Engineer: The target is a DUF5615 family PIN-like protein from Chloroflexota.

Its sequence: MANPRLHLDADVSFRTLQRMSVERGHDVTRTPCEWMPFDASDEQQLLQASARGRCILTCNIGDFMRLVQIYPAHGGIVLARQNDWTLSGLIAAVDNLLTQTTAEEWPGQVRWLNDWREHTRSTSARG

The starting 65-residue minibinder: MKSSEKEKEIEKLWQKLIKKMEKSDSDKLSKAFKAFNKFVKYAKSNKDPDEAIKALKKAIKILEQ

Modelled complex:
Amino acid sequence: MANPRLHLDADVSFRTLQRMSVERGHDVTRTPCEWMPFDASDEQQLLQASARGRCILTCNIGDFMRLVQIYPAHGGIVLARQNDWTLSGLIAAVDNLLTQTTAEEWPGQVRWLNDWREHTRSTSARG
Amino acid sequence: MKSSEKEKEIEKLWQKLIKKMEKSDSDKLSKAFKAFNKFVKYAKSNKDPDEAIKALKKAIKILEQ
Repeated sequence: MANPRLHLDADVSFRTLQRMSVERGHDVTRTPCEWMPFDASDEQQLLQASARGRCILTCNIGDFMRLVQIYPAHGGIVLARQNDWTLSGLIAAVDNLLTQTTAEEWPGQVRWLNDWREHTRSTSARG
Repeated sequence: MKSSEKEKEIEKLWQKLIKKMEKSDSDKLSKAFKAFNKFVKYAKSNKDPDEAIKALKKAIKILEQ
């Protein structure tokens, strides 16, 4: 069973997510990187991440769902609503996703990041 | 239903799905994606418009519950 590999969509909020995930020992890339230019289209991001055996995390639900229609054999997509997440919650959920799944389960799958949200540690306990 | 009519139906259902996804509870989204992924795995929905329509309608129905 291989560990999953994740590519993050070009989004400023994902810079710290990428750094913290790599610090935890995960294989996480982000647009831009050596193989993905700053101005890459959503299509370029999906296809290039897929070709490298990477699933992609994005908050752009509409554009990526349209790409799924065109490219059903993609490398995997996990979707999120940006407004659902604090940065710390996002880092924890991605950590859970990467520790609890295998690379083999992602091809062709579209999944929801909240499936890996930590429960009951909610903001109500923090006041 | 003609092939061009099925393509228009798929586009209509796709837009409806996206709108529902933006408003639905996380539990419903999880179930909808699991149903959708299962249909893609078996039906190769991009090559069979009837199966694509079925998968989209099922996912939308889950989100409407």

What is the site like?

Analyst: The binder's first helix lies against a helical patch around target Met65 and Arg66, its loop meets Arg81, and its second helix covers a strand carrying Val110, Arg111 and Trp112. All structures and binding effects here are computed predictions, not measurements.

Engineer: What does F36A do in the first round?

Analyst: Binder Phe36, in the second helix, rests against target Val68. With alanine, computed binding goes down. Ala36 keeps no lasting contact, probably because a methyl group cannot reach that hydrophobic surface.

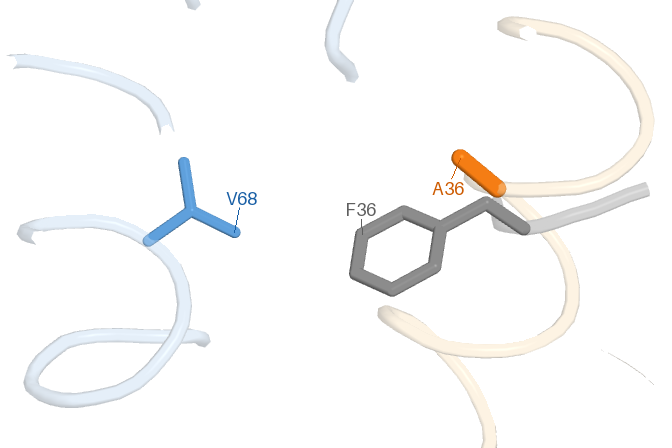
F36A beside target Val68, with the old side chain gray, the new one orange and target residues blue. Here and below, any dashes link polar atoms that lie close in one sampled model; some don't hold up in repeat predictions, and the text doesn't count them.

Engineer: What about I18K with L29F?

Analyst: Binder Ile18 lies against target Gly62, Met65 and Arg66, and binder Leu29 against Trp112. The pair gives a large predicted loss, with no reliable placement of the binder. Positive charge near Arg66 or crowding at Trp112 could each be responsible.

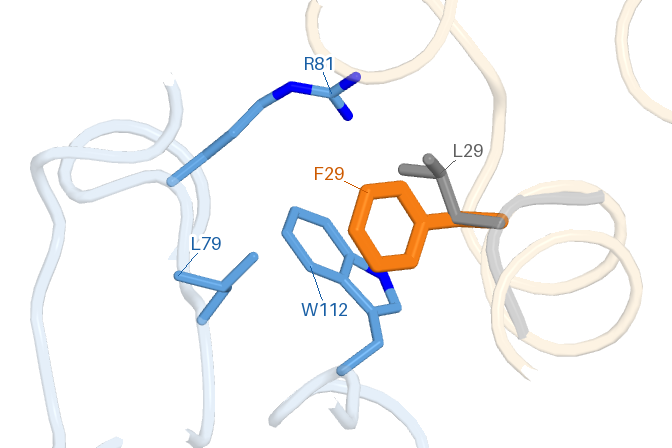
L29F laid onto the earlier pose, with target Leu79, Arg81 and Trp112.

Engineer: And I18G with N46Q?

Analyst: Ile18 covers that same patch, while binder Asn46 has no regular partner. Computed binding drops sharply, and the pose is uncertain. Glycine removes a hydrophobic side chain and tends to destabilize helices, making it the likelier cause, though the changes aren't separated.

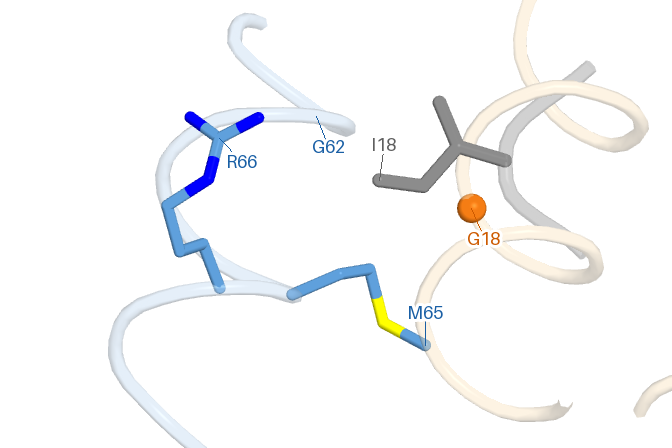
I18G with target Gly62, Met65 and Arg66.

Engineer: How does S24K fare?

Analyst: Ser24, in the binder's loop, hydrogen-bonds through its backbone to target Arg81. The predicted effect is negative. Lys24 only grazes Arg81, perhaps because the two positive charges repel.

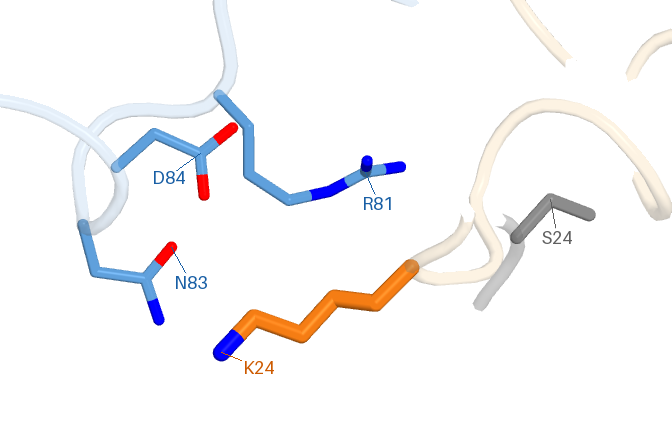
S24K with target Arg81, Asn83 and Asp84.

Engineer: What happens with S30T?

Analyst: Binder Ser30 hydrogen-bonds to target Asp115. Threonine brings a predicted gain, and this becomes the running best. Thr30 bonds to target Trp112 instead, and binder Phe33 picks up Arg111, although some other contacts disappear. Keeping a hydroxyl while adding a methyl may suit this partly polar, partly aromatic surface.

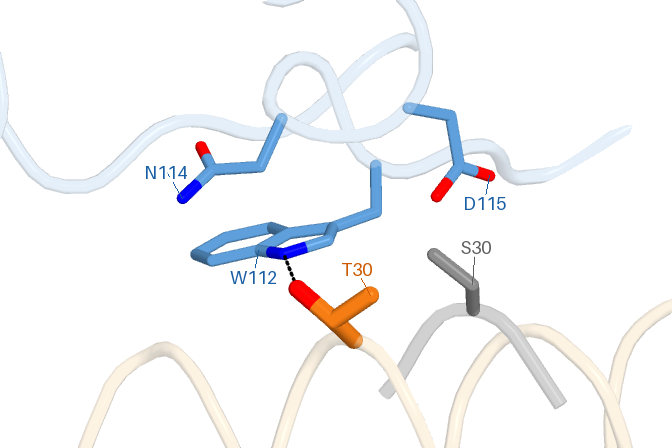
S30T with target Trp112, Asn114 and Asp115.

Engineer: With Thr30 in place, what does K38I do?

Analyst: Binder Lys38 makes no sustained contact with the target. Computed binding is about the same, so lysine stays. Ile38 finds no partner either, which probably explains the indifference, although binder Val40 now touches target Gln109.

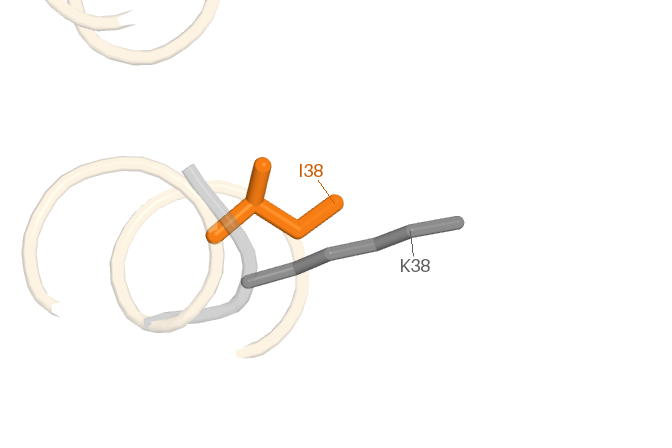
K38I, with no target residue close enough to draw.

Engineer: And S24D together with F33H?

Analyst: Ser24 has its backbone bond to target Arg81, and binder Phe33 sits against Leu79, Val110, Arg111 and Trp112. The predicted loss is large, and no dependable pose emerges. Polar histidine may suit that largely hydrophobic patch poorly, but the aspartate could contribute too.

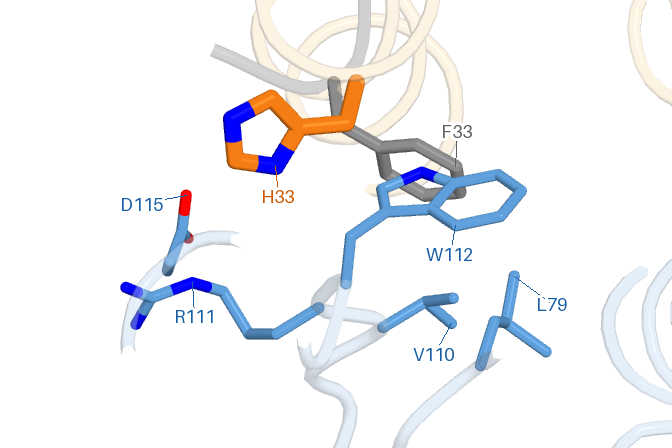
F33H with target Leu79, Val110, Arg111, Trp112 and Asp115.

Engineer: What about Q15E together with F33L?

Analyst: Binder Gln15 just brushes target Gln69, while Phe33 covers the strand patch. Computed binding goes up greatly, and both changes enter the running best. Glu15 forms a salt bridge with target Arg66. Leu33 keeps Val110, Arg111 and Trp112 but leaves Leu79, and binder Ser26 replaces Thr30 in bonding to Trp112. Charge pairing and a better fit on the strand may both help, but this round cannot divide the credit.

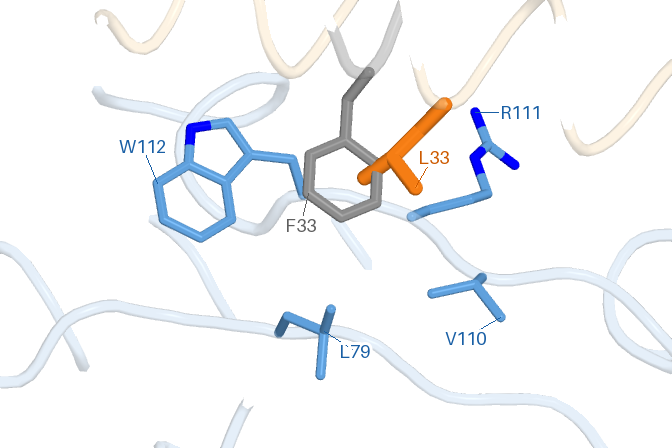
F33L with target Leu79, Val110, Arg111 and Trp112.

Engineer: What does E15Q do on its own?

Analyst: It restores glutamine where binder Glu15 pairs with target Arg66. The result is a predicted loss, so Glu15 stays. Gln15 again only skims Gln69. Since the two side chains are similar in size, the negative charge itself appears to matter.

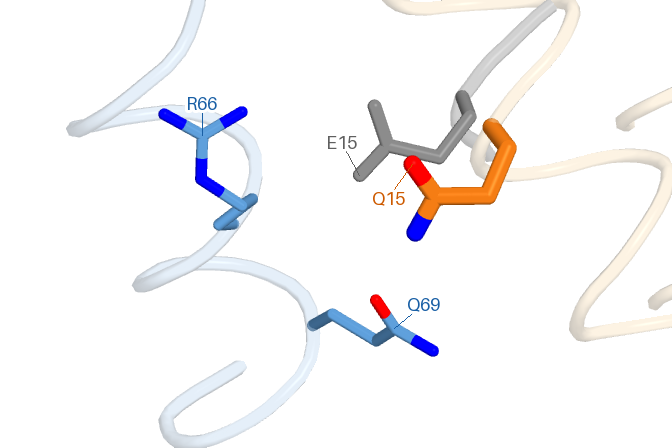
E15Q with target Arg66 and Gln69.

Engineer: And I18L?

Analyst: In the running best, Ile18 touches target Met65 and Arg66. The predicted effect is strongly negative. Leu18 touches the same residues, and only binder Glu22's contact with Ile61 disappears. The contacts don't explain so large a drop, though isoleucine's branching may matter.

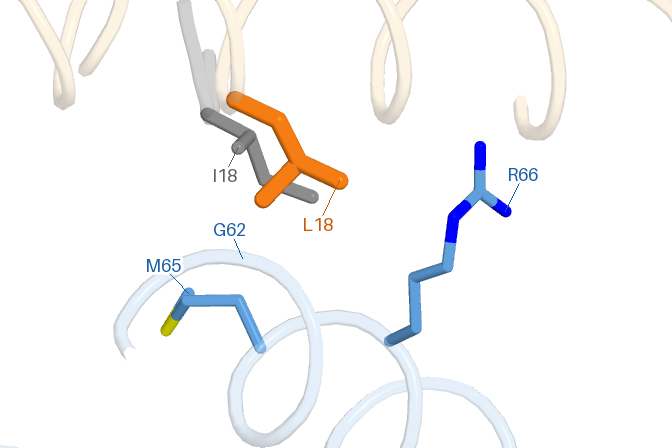
I18L with target Gly62, Met65 and Arg66.

Engineer: How does K44I turn out?

Analyst: Lys44, in the binder's second helix, has no consistent target partner. Computed binding goes up, and Ile44 is carried forward. It makes only glancing contact with target Gln69, too little to account clearly for the gain.

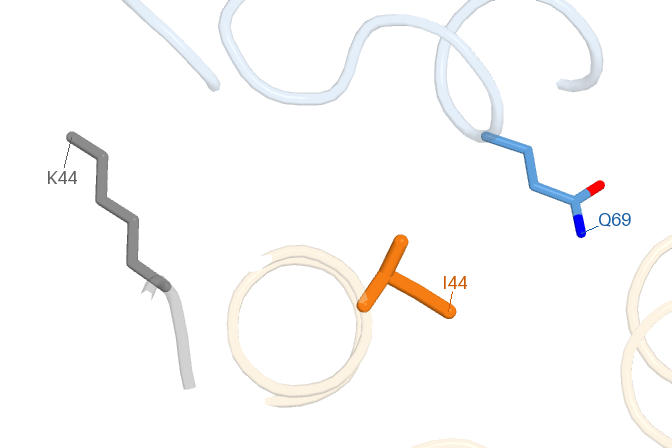
K44I near target Gln69, with the old binder laid onto the new pose.

Engineer: What about L29M?

Analyst: Binder Leu29 leans on target Trp112. The predicted effect is roughly neutral, and leucine stays. Met29 makes the same contact, suggesting that either aliphatic side chain can cover the ring.

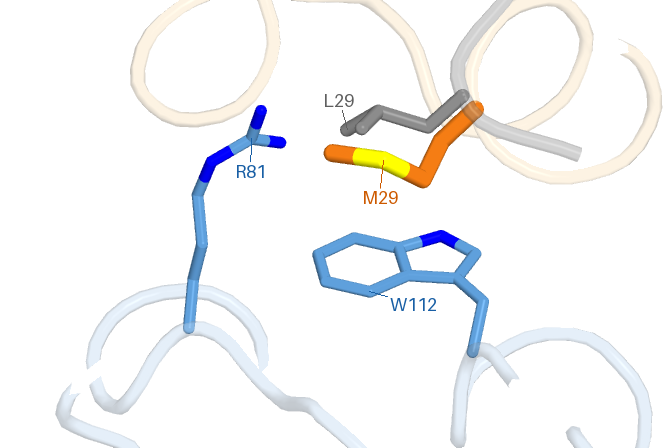
L29M with target Arg81 and Trp112.

Engineer: And L33P?

Analyst: Binder Leu33 lies across target Val110, Arg111 and Trp112. Proline brings a large predicted loss. Pro33 touches Asp115 instead, and binder Met21 and Glu22 lose their backbone bonds to Arg81. Proline probably distorts the helix and shifts the whole interface.

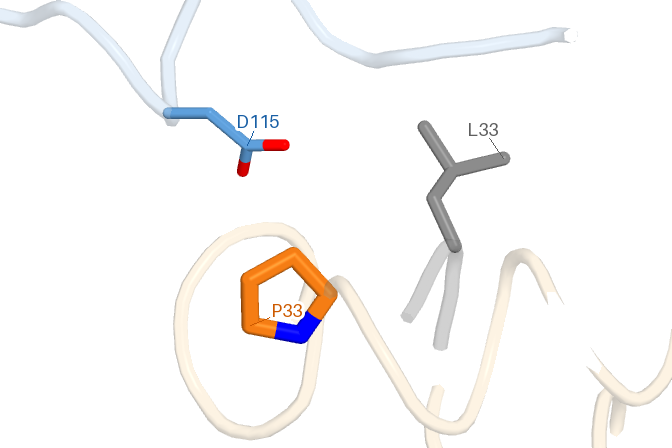
L33P near target Asp115, with the old binder laid onto the new pose.

Engineer: What does L33K do?

Analyst: It replaces the same leucine on the target's strand. Computed binding falls steeply, and the binder has no trustworthy placement. Burying a charge next to target Arg111 is a likely cost.

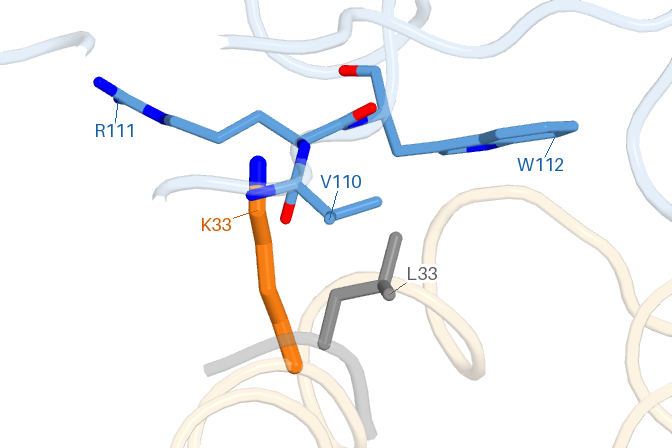
L33K laid onto the earlier pose, with target Val110, Arg111 and Trp112.

Engineer: How about K23T?

Analyst: Binder Lys23 has only slight contact with target Arg81. Computed binding is essentially unchanged, and the change isn't kept. Thr23 is just as marginal, so this side chain seems to contribute little.

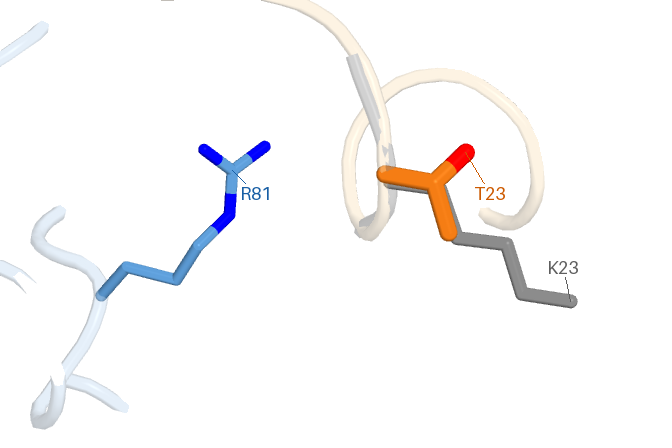
K23T with target Arg81.

Engineer: And E15F with L33F?

Analyst: Binder Glu15 holds the salt bridge to target Arg66, and Leu33 covers the strand. Together the changes give a large predicted loss. Phe15 has no stable partner, Phe33 touches Leu79 and Trp112, and binder Ser26 lets go of Trp112. Given E15Q, the missing salt bridge probably explains part of it.

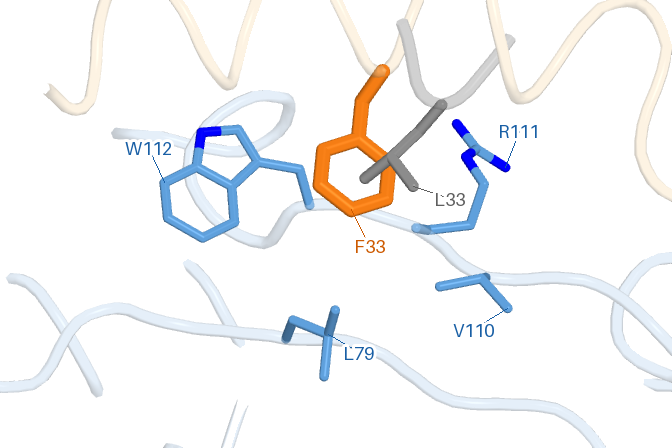
L33F with target Leu79, Val110, Arg111 and Trp112.

Engineer: What happens with W14E and M21W?

Analyst: Binder Trp14 rests on target Met65, Val68 and Gln69 and hydrogen-bonds to Met65's backbone. Binder Met21 touches Ile61 and Met65, with a backbone bond to Arg81. Computed binding goes far down, leaving the pose unresolved. Glutamate may strip away hydrophobic cover and tryptophan may overfill methionine's space, but neither is tested alone.

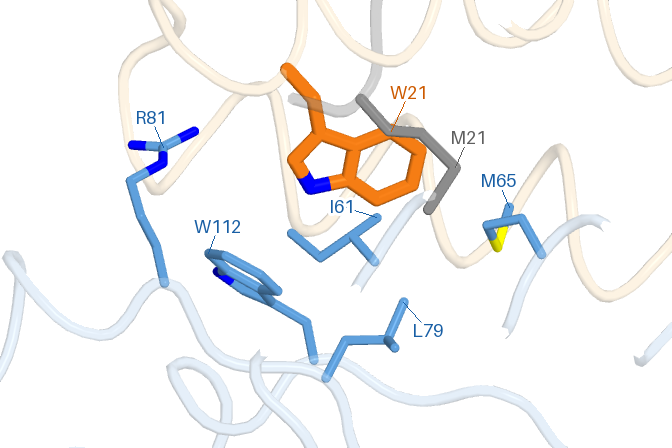
M21W with target Ile61, Met65, Leu79, Arg81 and Trp112.

Engineer: Which design is best overall?

Analyst: The one carrying Q15E, S30T, F33L and K44I, a large predicted gain over the start with a confidently modelled interface.

Its sequence: MKSSEKEKEIEKLWEKLIKKMEKSDSDKLTKALKAFNKFVKYAISNKDPDEAIKALKKAIKILEQ

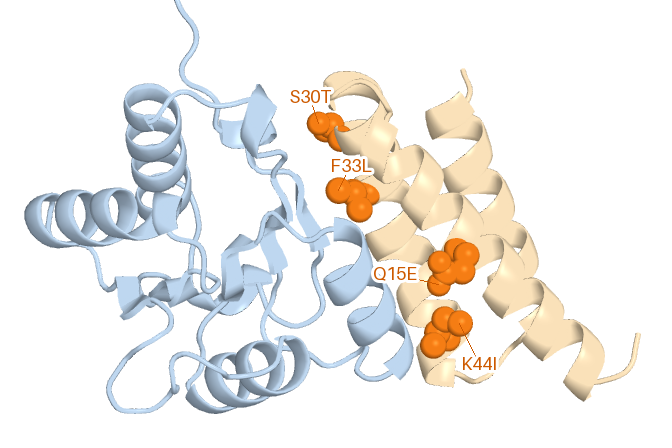
The final complex, with the target pale blue, the binder pale orange and the changed side chains as orange spheres.

Engineer: So what does this target want from a binder?

Analyst: On the binder's first helix, the predictions favor hydrophobic Trp14, Ile18 and Met21 around target Met65, plus a negative charge at position 15 for Arg66. Position 18 prefers isoleucine even to leucine. The backbones of binder residues 21, 22 and 24 hold target Arg81.

On the second helix, they favor leucine at 33 against the strand, leucine or methionine at 29 on target Trp112, and phenylalanine over alanine at 36. Binder Ser26, Thr30 and Asn37 supply hydrogen bonds, with Thr30 reaching target Asp115 in the final model. Isoleucine at 44 is favored for unclear reasons.

They argue against proline or lysine at 33, lysine at 24 and losing the charge at 15. With less certainty, since those changes come in pairs, they also disfavor charge or glycine in the first helix's hydrophobic cluster.